Editing a minibinder against a type II secretion system protein

The target was a type II secretion system protein from Thermus thermophilus, possibly a single domain of it: MYDPLSDAVSRTEGYLKQVRAKAMATTSAYRVSVNGNRLEAAYAGTCRSPSFTPDPALQMELPQGVSAALTPGGAALCFTSRGLLMLLNGGSYTGEPILTLRDTPGRSKALKLLLGGGVVRQ

The starting binder was an 86-residue helical minibinder: DEEDIKERILDKLDRAEREVMENPNSDYAGYLERYFREAREEIEDGSRKSLRRARNIIRELADLIDYLYEQYGNDKLRKIRRELRD

Computed backbone of the complex, before any changes:
């Protein structure tokens, strides 16, 4: 039986691992931004570069009826060239970022992002 | 002169790494050690390509140390950040 939320969790986990691998393979920083039903990647020399170049090959749409949000809101994820995780535009947030997926009925599942670049289902 | 510049950069890196390693309660020390090691290797190689790679590694290391300072508030990370900027 197809479950869009479970599918979204699996796809998002794989996507994040793919972006991290690309950052390491190209020795570039890769930023991941969340835009409702879409995850977008862009690269630069370092995570705190003033501008990033979009990578159209690393865009992912979530299944219909599923949206994503990052905690803290307005932030972005960034994998360094060595696969470590930084949080961009996180303000005063001092915890591990959480990526929450929510379906239309209101169920949610979350992924926690670790400094070492790992992704943990919650 | 080129050798002197190389030695100054290596000395800065060694000092910064020693300060990182003096923080034994650091979940991030091993990750930072990798950056220090790779930067040192590229500087010791000394080619133009290697020095460009080293510069990028050090820039990323400095960004990472700034981030870790924001997360953990460790005053030693602030000092290391200043050393890497110079």
């Amino acid at each position: 039986m197809y479950d869009p939320l479970s599918d979204a969790v699996s796809r998002t986990e794989g996507y994040l691992k793919q972006v991290r691998a690309k950052a390491m393979a190209t020795t570039s920083a890769y930023r991941v931004s969340v835009n409702g039903n879409r995850l977008e990647a862009a690269y630069a020399g370092t995570c705190r570069s003033p501008s990033f170049t979009p990578d159209p090959a690393l865009q992912m749409e979530l299944p219909q009826g599923v949206s994503a949000a990052l905690t803290p809101g307005g932030a972005a994820l960034c994998f360094t060239s060595r696969g470590l995780l930084m949080l961009l535009n996180g303000g005063s947030y001092t915890g591990e970022p959480i990526l929450t997926l929510r379906d239309t009925p209101g169920r949610s599942k979350a992924l926690k992002l670790l400094l070492g670049g790992g992704v943990v289902r919650q | 002169d080129e050798e002197d510049i190389k030695e100054r950069i290596l000395d800065k890196l060694d000092r910064a790494e020693r300060e990182v390693m003096e923080n034994p309660n650091s979940d991030y020390a091993g990750y930072l050690e990798r950056y220090f090691r790779e930067a040192r290797e590229e500087i010791e190689d000394g080619s133009r390509k290697s020095l460009r790679r080293a510069r990028n590694i050090i820039r990323e290391l400095a960004d990472l140390i700034d981030y870790l300072y924001e997360q953990y508030g460790n005053d030693k990370l602030r000092k290391i950040r200043r050393e890497l900027r110079d």

The site on the target combined a hydrophobic patch, formed by strand residues Leu84, Met86 and Leu87 and loop residue Leu115, with polar loops carrying Arg48 and Arg82. The binder met it with its second and third helices. All the complexes were modeled, so every structure and binding outcome here is a prediction, not a measurement. Each variant was made from the best design so far, which I'll call the baseline.

The first variant changed Arg34 to Met in helix 2, where the arginine lay against the target's Arg82. Predicted association was favored over the baseline, and the edit was kept. Methionine rested on the same residue, plausibly preserving the contact without pairing positive charges.

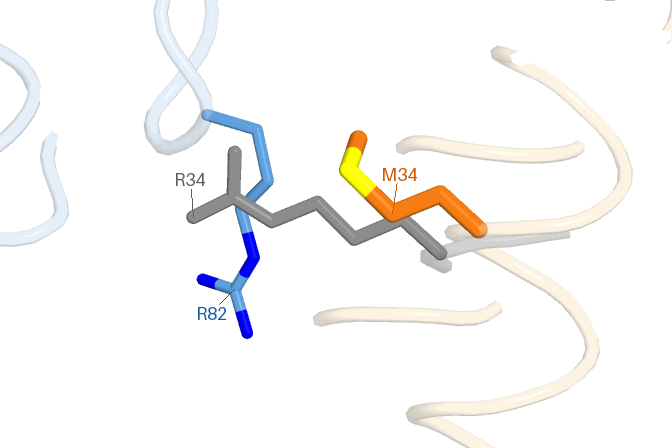
Arg34 to Met beside target Arg82, with the old side chain gray, the new one orange and the target blue. Only one of the repeated predictions is pictured each time, with dashes for its possible hydrogen bonds; the text goes by what most predictions agree on, which may be fewer bonds.

Next came Glu22 to Lys, in helix 1, where the glutamate had no lasting contact with the target. This binder was predicted to match the baseline, which stayed in place. Lysine made no steady contact either, so the charge reversal was probably too remote to matter.

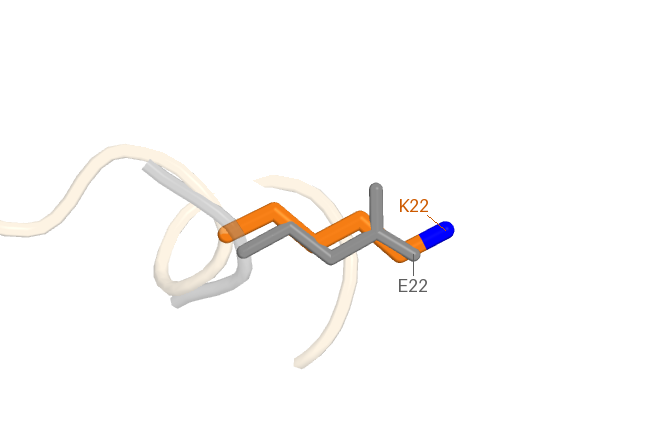
Glu22 to Lys, with no target residue near enough to draw.

The third variant changed Asp66 to Lys and Glu70 to Lys in helix 3. Asp66 grazed the target's Arg48, and Glu70 formed a salt bridge with it. Computed binding went down sharply, and the pair was dropped. Lys66 pressed its positive charge close to that arginine, while Lys70 only brushed target Gly91 and Thr94. Trading attraction for repulsion was the likely cost.

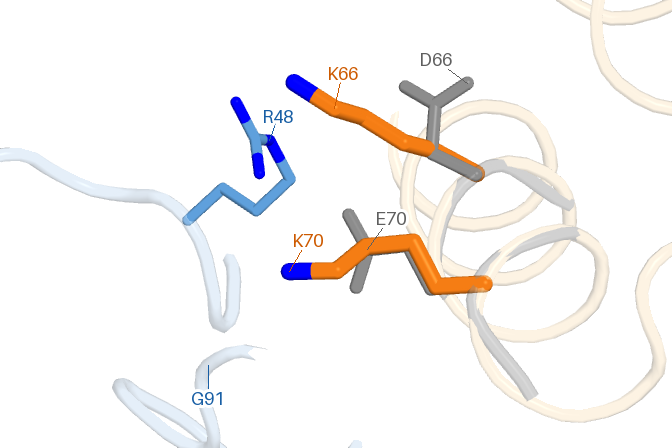
Glu70 to Lys and Asp66 to Lys, with target Arg48 and Gly91.

Back in helix 2 came Tyr31 to Lys and Tyr35 to His. Tyr31 covered the target's Leu84, Leu115 and Gly116, while Tyr35 hydrogen-bonded to target Thr80 and leaned on Arg82 and Leu84. With these edits introduced, binding was expected to weaken greatly, and neither was kept. The new residues could not be placed reliably, but losing both tyrosines presumably left the hydrophobic patch poorly covered.

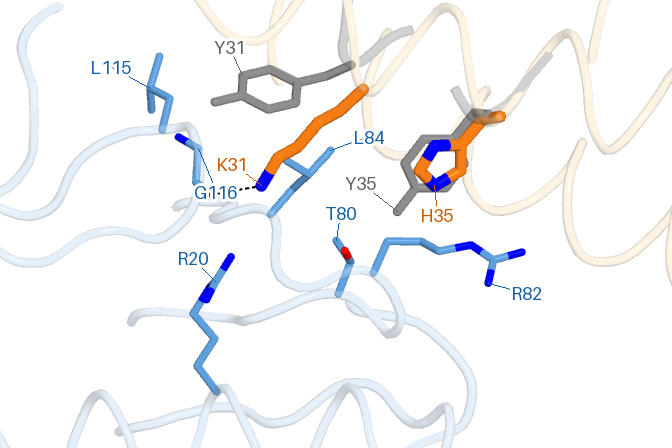
Tyr31 to Lys and Tyr35 to His, with target Thr80, Arg82, Leu84 and Leu115.

Then Asp66 to Glu lengthened the acid that just reached the target's Arg48. For predicted binding, this was neither a gain nor a loss, and the baseline stood. Glutamate did settle against the arginine and form a salt bridge. Perhaps the cost of shedding water and ordering a longer side chain offset the attraction.

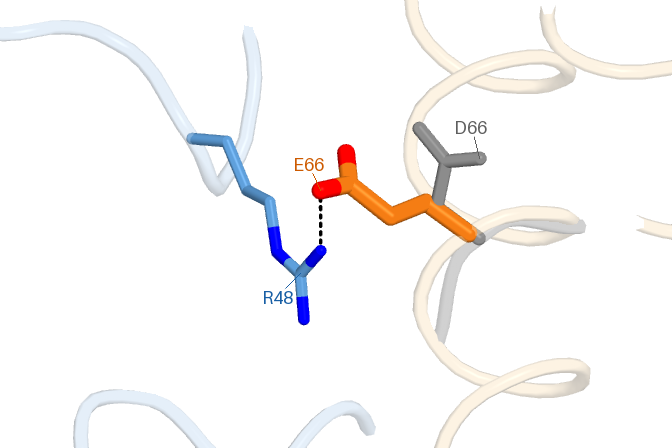
Asp66 to Glu beside target Arg48.

The sixth variant combined Met34 to Arg with Gln71 to Lys. Met34 lay on the target's Arg82, and Gln71, in helix 3, hydrogen-bonded to the backbone of target Gly95. Modeled association was on par with the baseline, so nothing changed hands. Arg34 again sat against a like charge, and Lys71 only skimmed target Thr94, Gly95 and Glu96. These contacts did not explain why undoing the earlier gain cost nothing, so methionine's advantage may have depended on context.

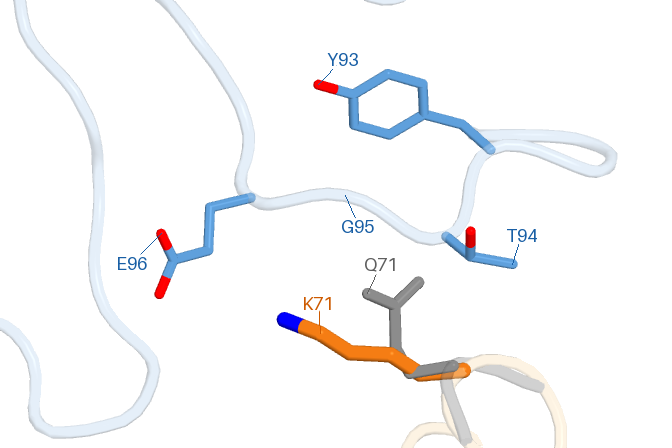
Gln71 to Lys, with target Tyr93, Thr94, Gly95 and Glu96.

Tyr31 to Phe and Glu38 to Asp followed, both in helix 2. The tyrosine sat on the target's Leu84, Leu115 and Gly116, and the glutamate formed a salt bridge with target Arg82. This binder was predicted to outbind the baseline and replaced it. Phe31 kept the same partners, while Asp38 held the salt bridge and also packed against the arginine. A more hydrophobic ring or a snugger charge pair could have helped, but neither edit was tested alone.

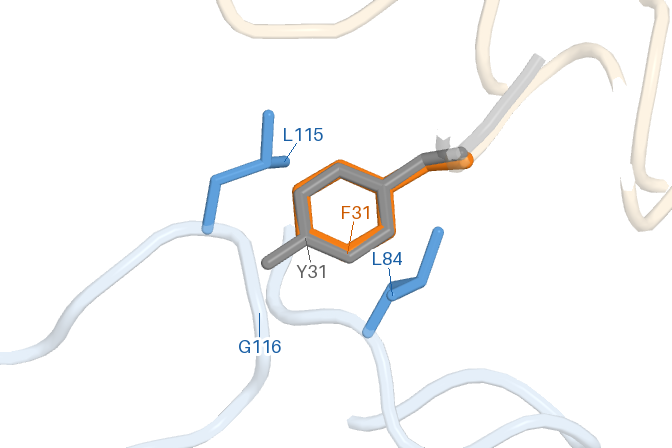
Tyr31 to Phe, with target Leu84, Leu115 and Gly116.

The eighth variant carried Tyr28 to Lys, Tyr67 to Asn and Leu68 to Met. Tyr28, in a loop, grazed the target's Leu115, on which Leu68 of helix 3 rested. Tyr67 lay across target Met86 and Leu87 and hydrogen-bonded to the latter's backbone. Predicted binding fell steeply, and the edits were discarded. Lys28 and Met68 kept their predecessors' contacts, and Asn67 kept the hydrogen bond but no longer packed on Leu87. Elsewhere, binder Asp63 and Leu64 gained packing, while Asp63 and Gln71 lost hydrogen bonds. The missing ring at 67 was a plausible contributor.

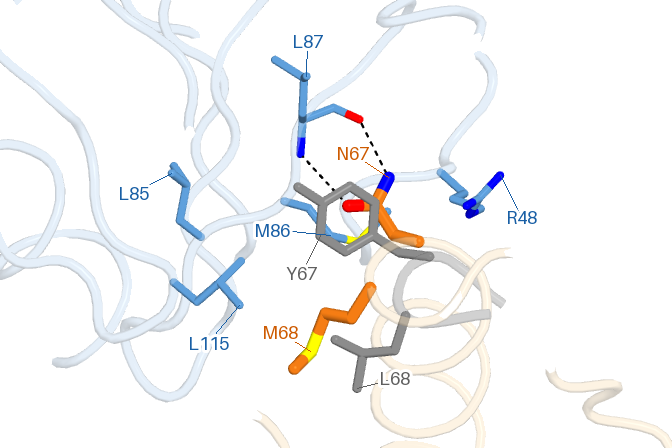
Tyr67 to Asn and Leu68 to Met, with target Met86, Leu87 and Leu115.

Next were Asp63 to Val and Arg85 to Ser. Asp63, in helix 3, hydrogen-bonded to the target's Thr46 and lay against Arg48, whereas the binder's Arg85 sat in a loop without a steady partner. Once these edits were in, modeled binding improved, and both were carried forward. Valine gave up the hydrogen bond but nestled against target Thr46, Arg48 and Met86. That extra nonpolar contact seemed the likelier cause, though the serine could not be excluded.

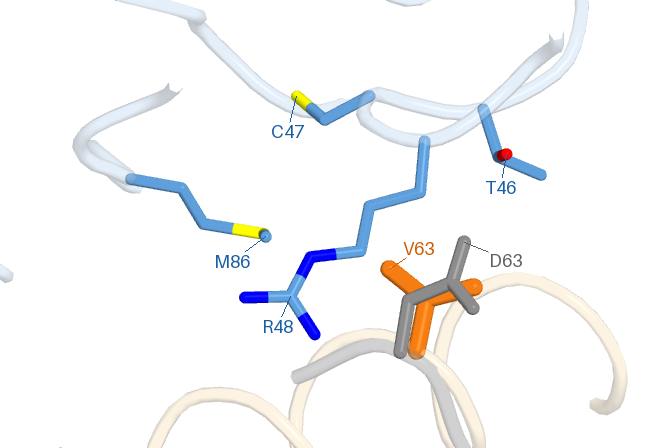
Asp63 to Val, with target Thr46, Arg48 and Met86.

The tenth variant changed Ala62 to Ile, Ile65 to Ala and Asp66 to Glu, all in helix 3. Only Asp66 had even a light hold on the target, at Arg48. In computed binding, the set was an improvement, and it became the baseline. Ile62 and Ala65 made no steady contact, and Glu66 this time merely grazed the arginine, so the contacts left the gain unexplained.

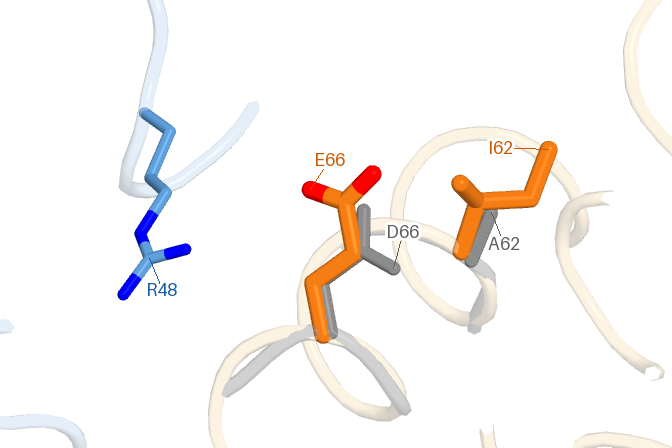
Asp66 to Glu and Ala62 to Ile, with target Arg48.

Then came Asp27 to Asn and Glu70 to Leu. Asp27, in a loop, brushed the target's Leu115, and Glu70 still paired with target Arg48. Predicted association was disfavored relative to the baseline, which was retained. Asn27 touched as lightly as before, but Leu70 lost the salt bridge and scarcely reached target Thr94. Binder Tyr35 and Val63 lost some packing, and Gln71 traded a hydrogen bond for packing. As with lysine at 70, the result suggested that the acid mattered.

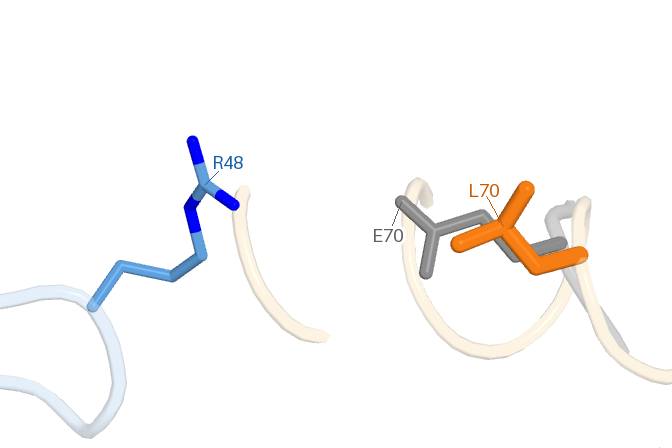
Glu70 to Leu beside target Arg48.

The twelfth variant combined Met34 to His with Arg59 to His and Leu64 to Val in helix 3. On the target, the old residues respectively lay on Arg82, grazed Thr46 and packed against Leu84. This binder was predicted to underperform the baseline and was set aside. His59 settled on target Thr46, but His34 had no steady contact, and Val64 hardly reached target Thr80, Leu84 and Met86. Binder Phe31, Tyr35 and Gln71 also lost contacts, although Tyr72 picked up target Leu115. Shorter side chains may have loosened the central packing.

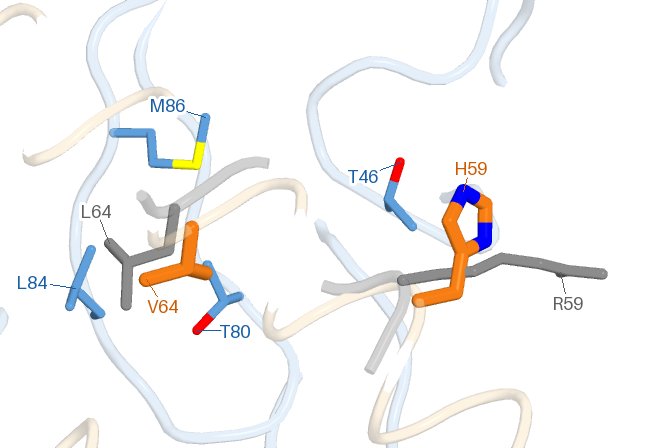
Leu64 to Val and Arg59 to His, with target Thr46, Thr80, Leu84 and Met86.

Gln71 to Arg arrived together with Lys76 to Ile. The glutamine hydrogen-bonded to the backbone of target Tyr93 and Gly95, while Lys76, in helix 4, had no steady target contact. Computed binding went far down, and the baseline held. Yet Arg71 bonded to the backbone of target Tyr93, Thr94 and Gly95, binder Met34 gained contact with target Leu84, and Ile76 stayed off the interface. Nothing in these contacts accounted for the loss.

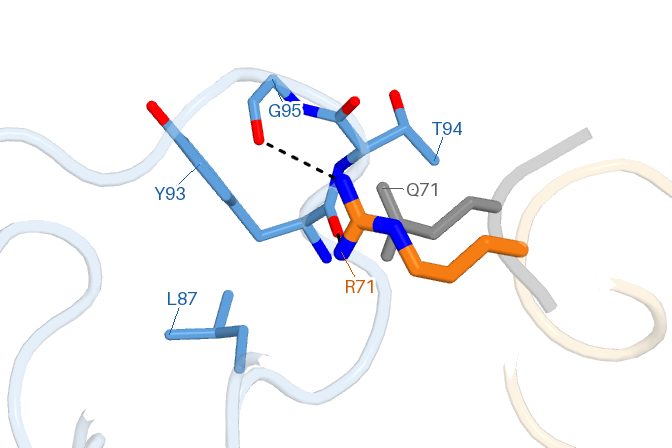
Gln71 to Arg, with target Leu87, Tyr93, Thr94 and Gly95.

The next variant changed Phe31 to Met and Ile57 to Glu. Phe31 covered the target's Leu84, Leu115 and Gly116, and Ile57, in helix 3, leaned on target Arg82. With this pair introduced, binding was expected to weaken severely, so it was rejected. Met31 no longer reached Gly116, and binder Tyr35 slipped off Leu84. Glu57 formed a salt bridge with the arginine, which apparently could not make up for the lost packing.

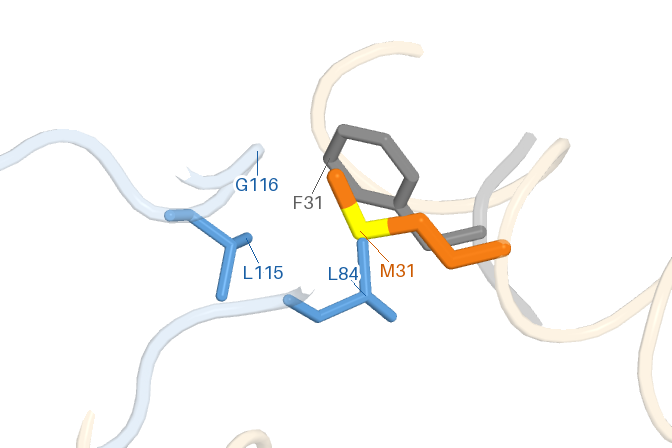
Phe31 to Met, with target Leu84, Leu115 and Gly116.

Val63 to Glu and Glu66 to Val then swapped side chains a helical turn apart. Val63 sat against the target's Thr46, Arg48 and Met86, and Glu66 skimmed Arg48. For predicted binding, the swap was no step forward or back, and it was not adopted. Glu63 hydrogen-bonded to target Thr46 and the backbone of Cys47 and Arg48, while Val66 had no steady partner. Binder Asn56 gained a bond to the target's backbone, and Tyr67 lost its own. New polar contacts may have balanced what was given up.

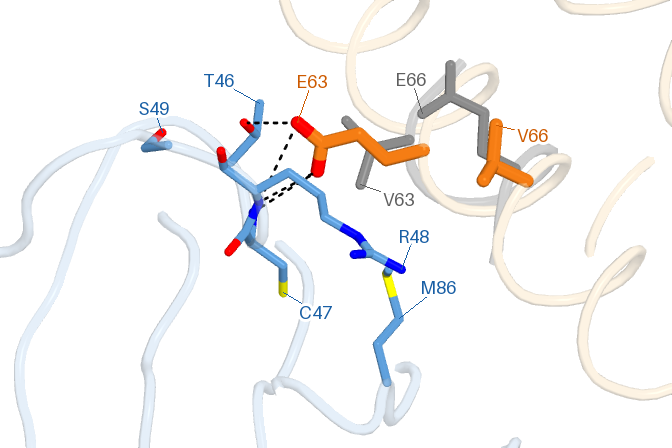
Val63 to Glu and Glu66 to Val, with target Thr46, Cys47, Arg48 and Met86.

The sixteenth variant paired Gln71 to Arg with Arg81 to Lys. Gln71 held the backbone of target Tyr93 and Gly95, and the binder's Arg81, in helix 4, had no lasting target contact. Modeled association was level with the baseline, which remained. Arg71 lay against target Thr94 and bonded to its backbone, and Lys81 found no partner. Arginine was thus tolerated here, hinting that the earlier loss involved Lys76 to Ile, alone or in combination.

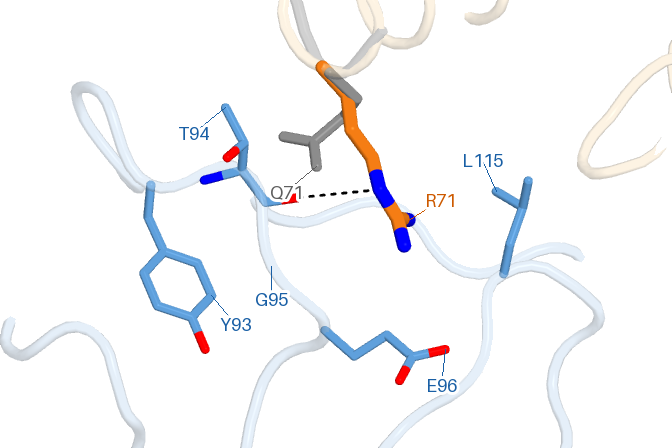
Gln71 to Arg, with target Tyr93, Thr94, Gly95 and Glu96.

The best design overall was therefore the tenth variant: DEEDIKERILDKLDRAEREVMENPNSDYAGFLEMYFRDAREEIEDGSRKSLRRARNIIRELIVLAEYLYEQYGNDKLRKIRRELSD

It carried Tyr31 to Phe, Arg34 to Met, Glu38 to Asp, Ala62 to Ile, Asp63 to Val, Ile65 to Ala, Asp66 to Glu and Arg85 to Ser. It was predicted to bind far better than the starting design, with a confidently modeled interface.

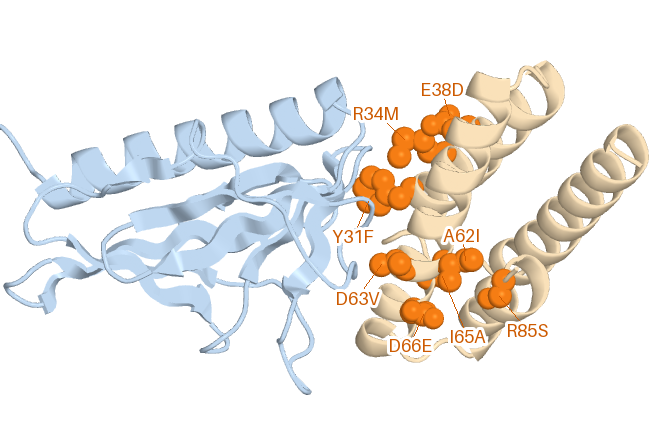
The final complex, with the target pale blue, the binder pale orange and side chains that differ from the start as orange spheres.

So what did this target want? Over its hydrophobic patch, the predictions favored aromatic rings at binder positions 31, 35 and 67 and leucines at 64 and 68. Around target Arg82, they favored nonpolar side chains at 34 and 57 and an acid at 38, and opposite target Arg48, an acid at 70. Position 63 accommodated valine or, with valine at 66, glutamate. Binder Gln71 bonded to the target's backbone but seemed replaceable, while Glu60, which hydrogen-bonded to target Ser81, was never varied.

Most of these preferences were inferred from grouped edits, and an added salt bridge or hydrogen bond did not reliably improve predicted binding. The predictions favored keeping the central packing intact, and they disfavored lysines facing target Arg48, removal of the acid at 70, and smaller or more polar replacements for the rings covering the patch.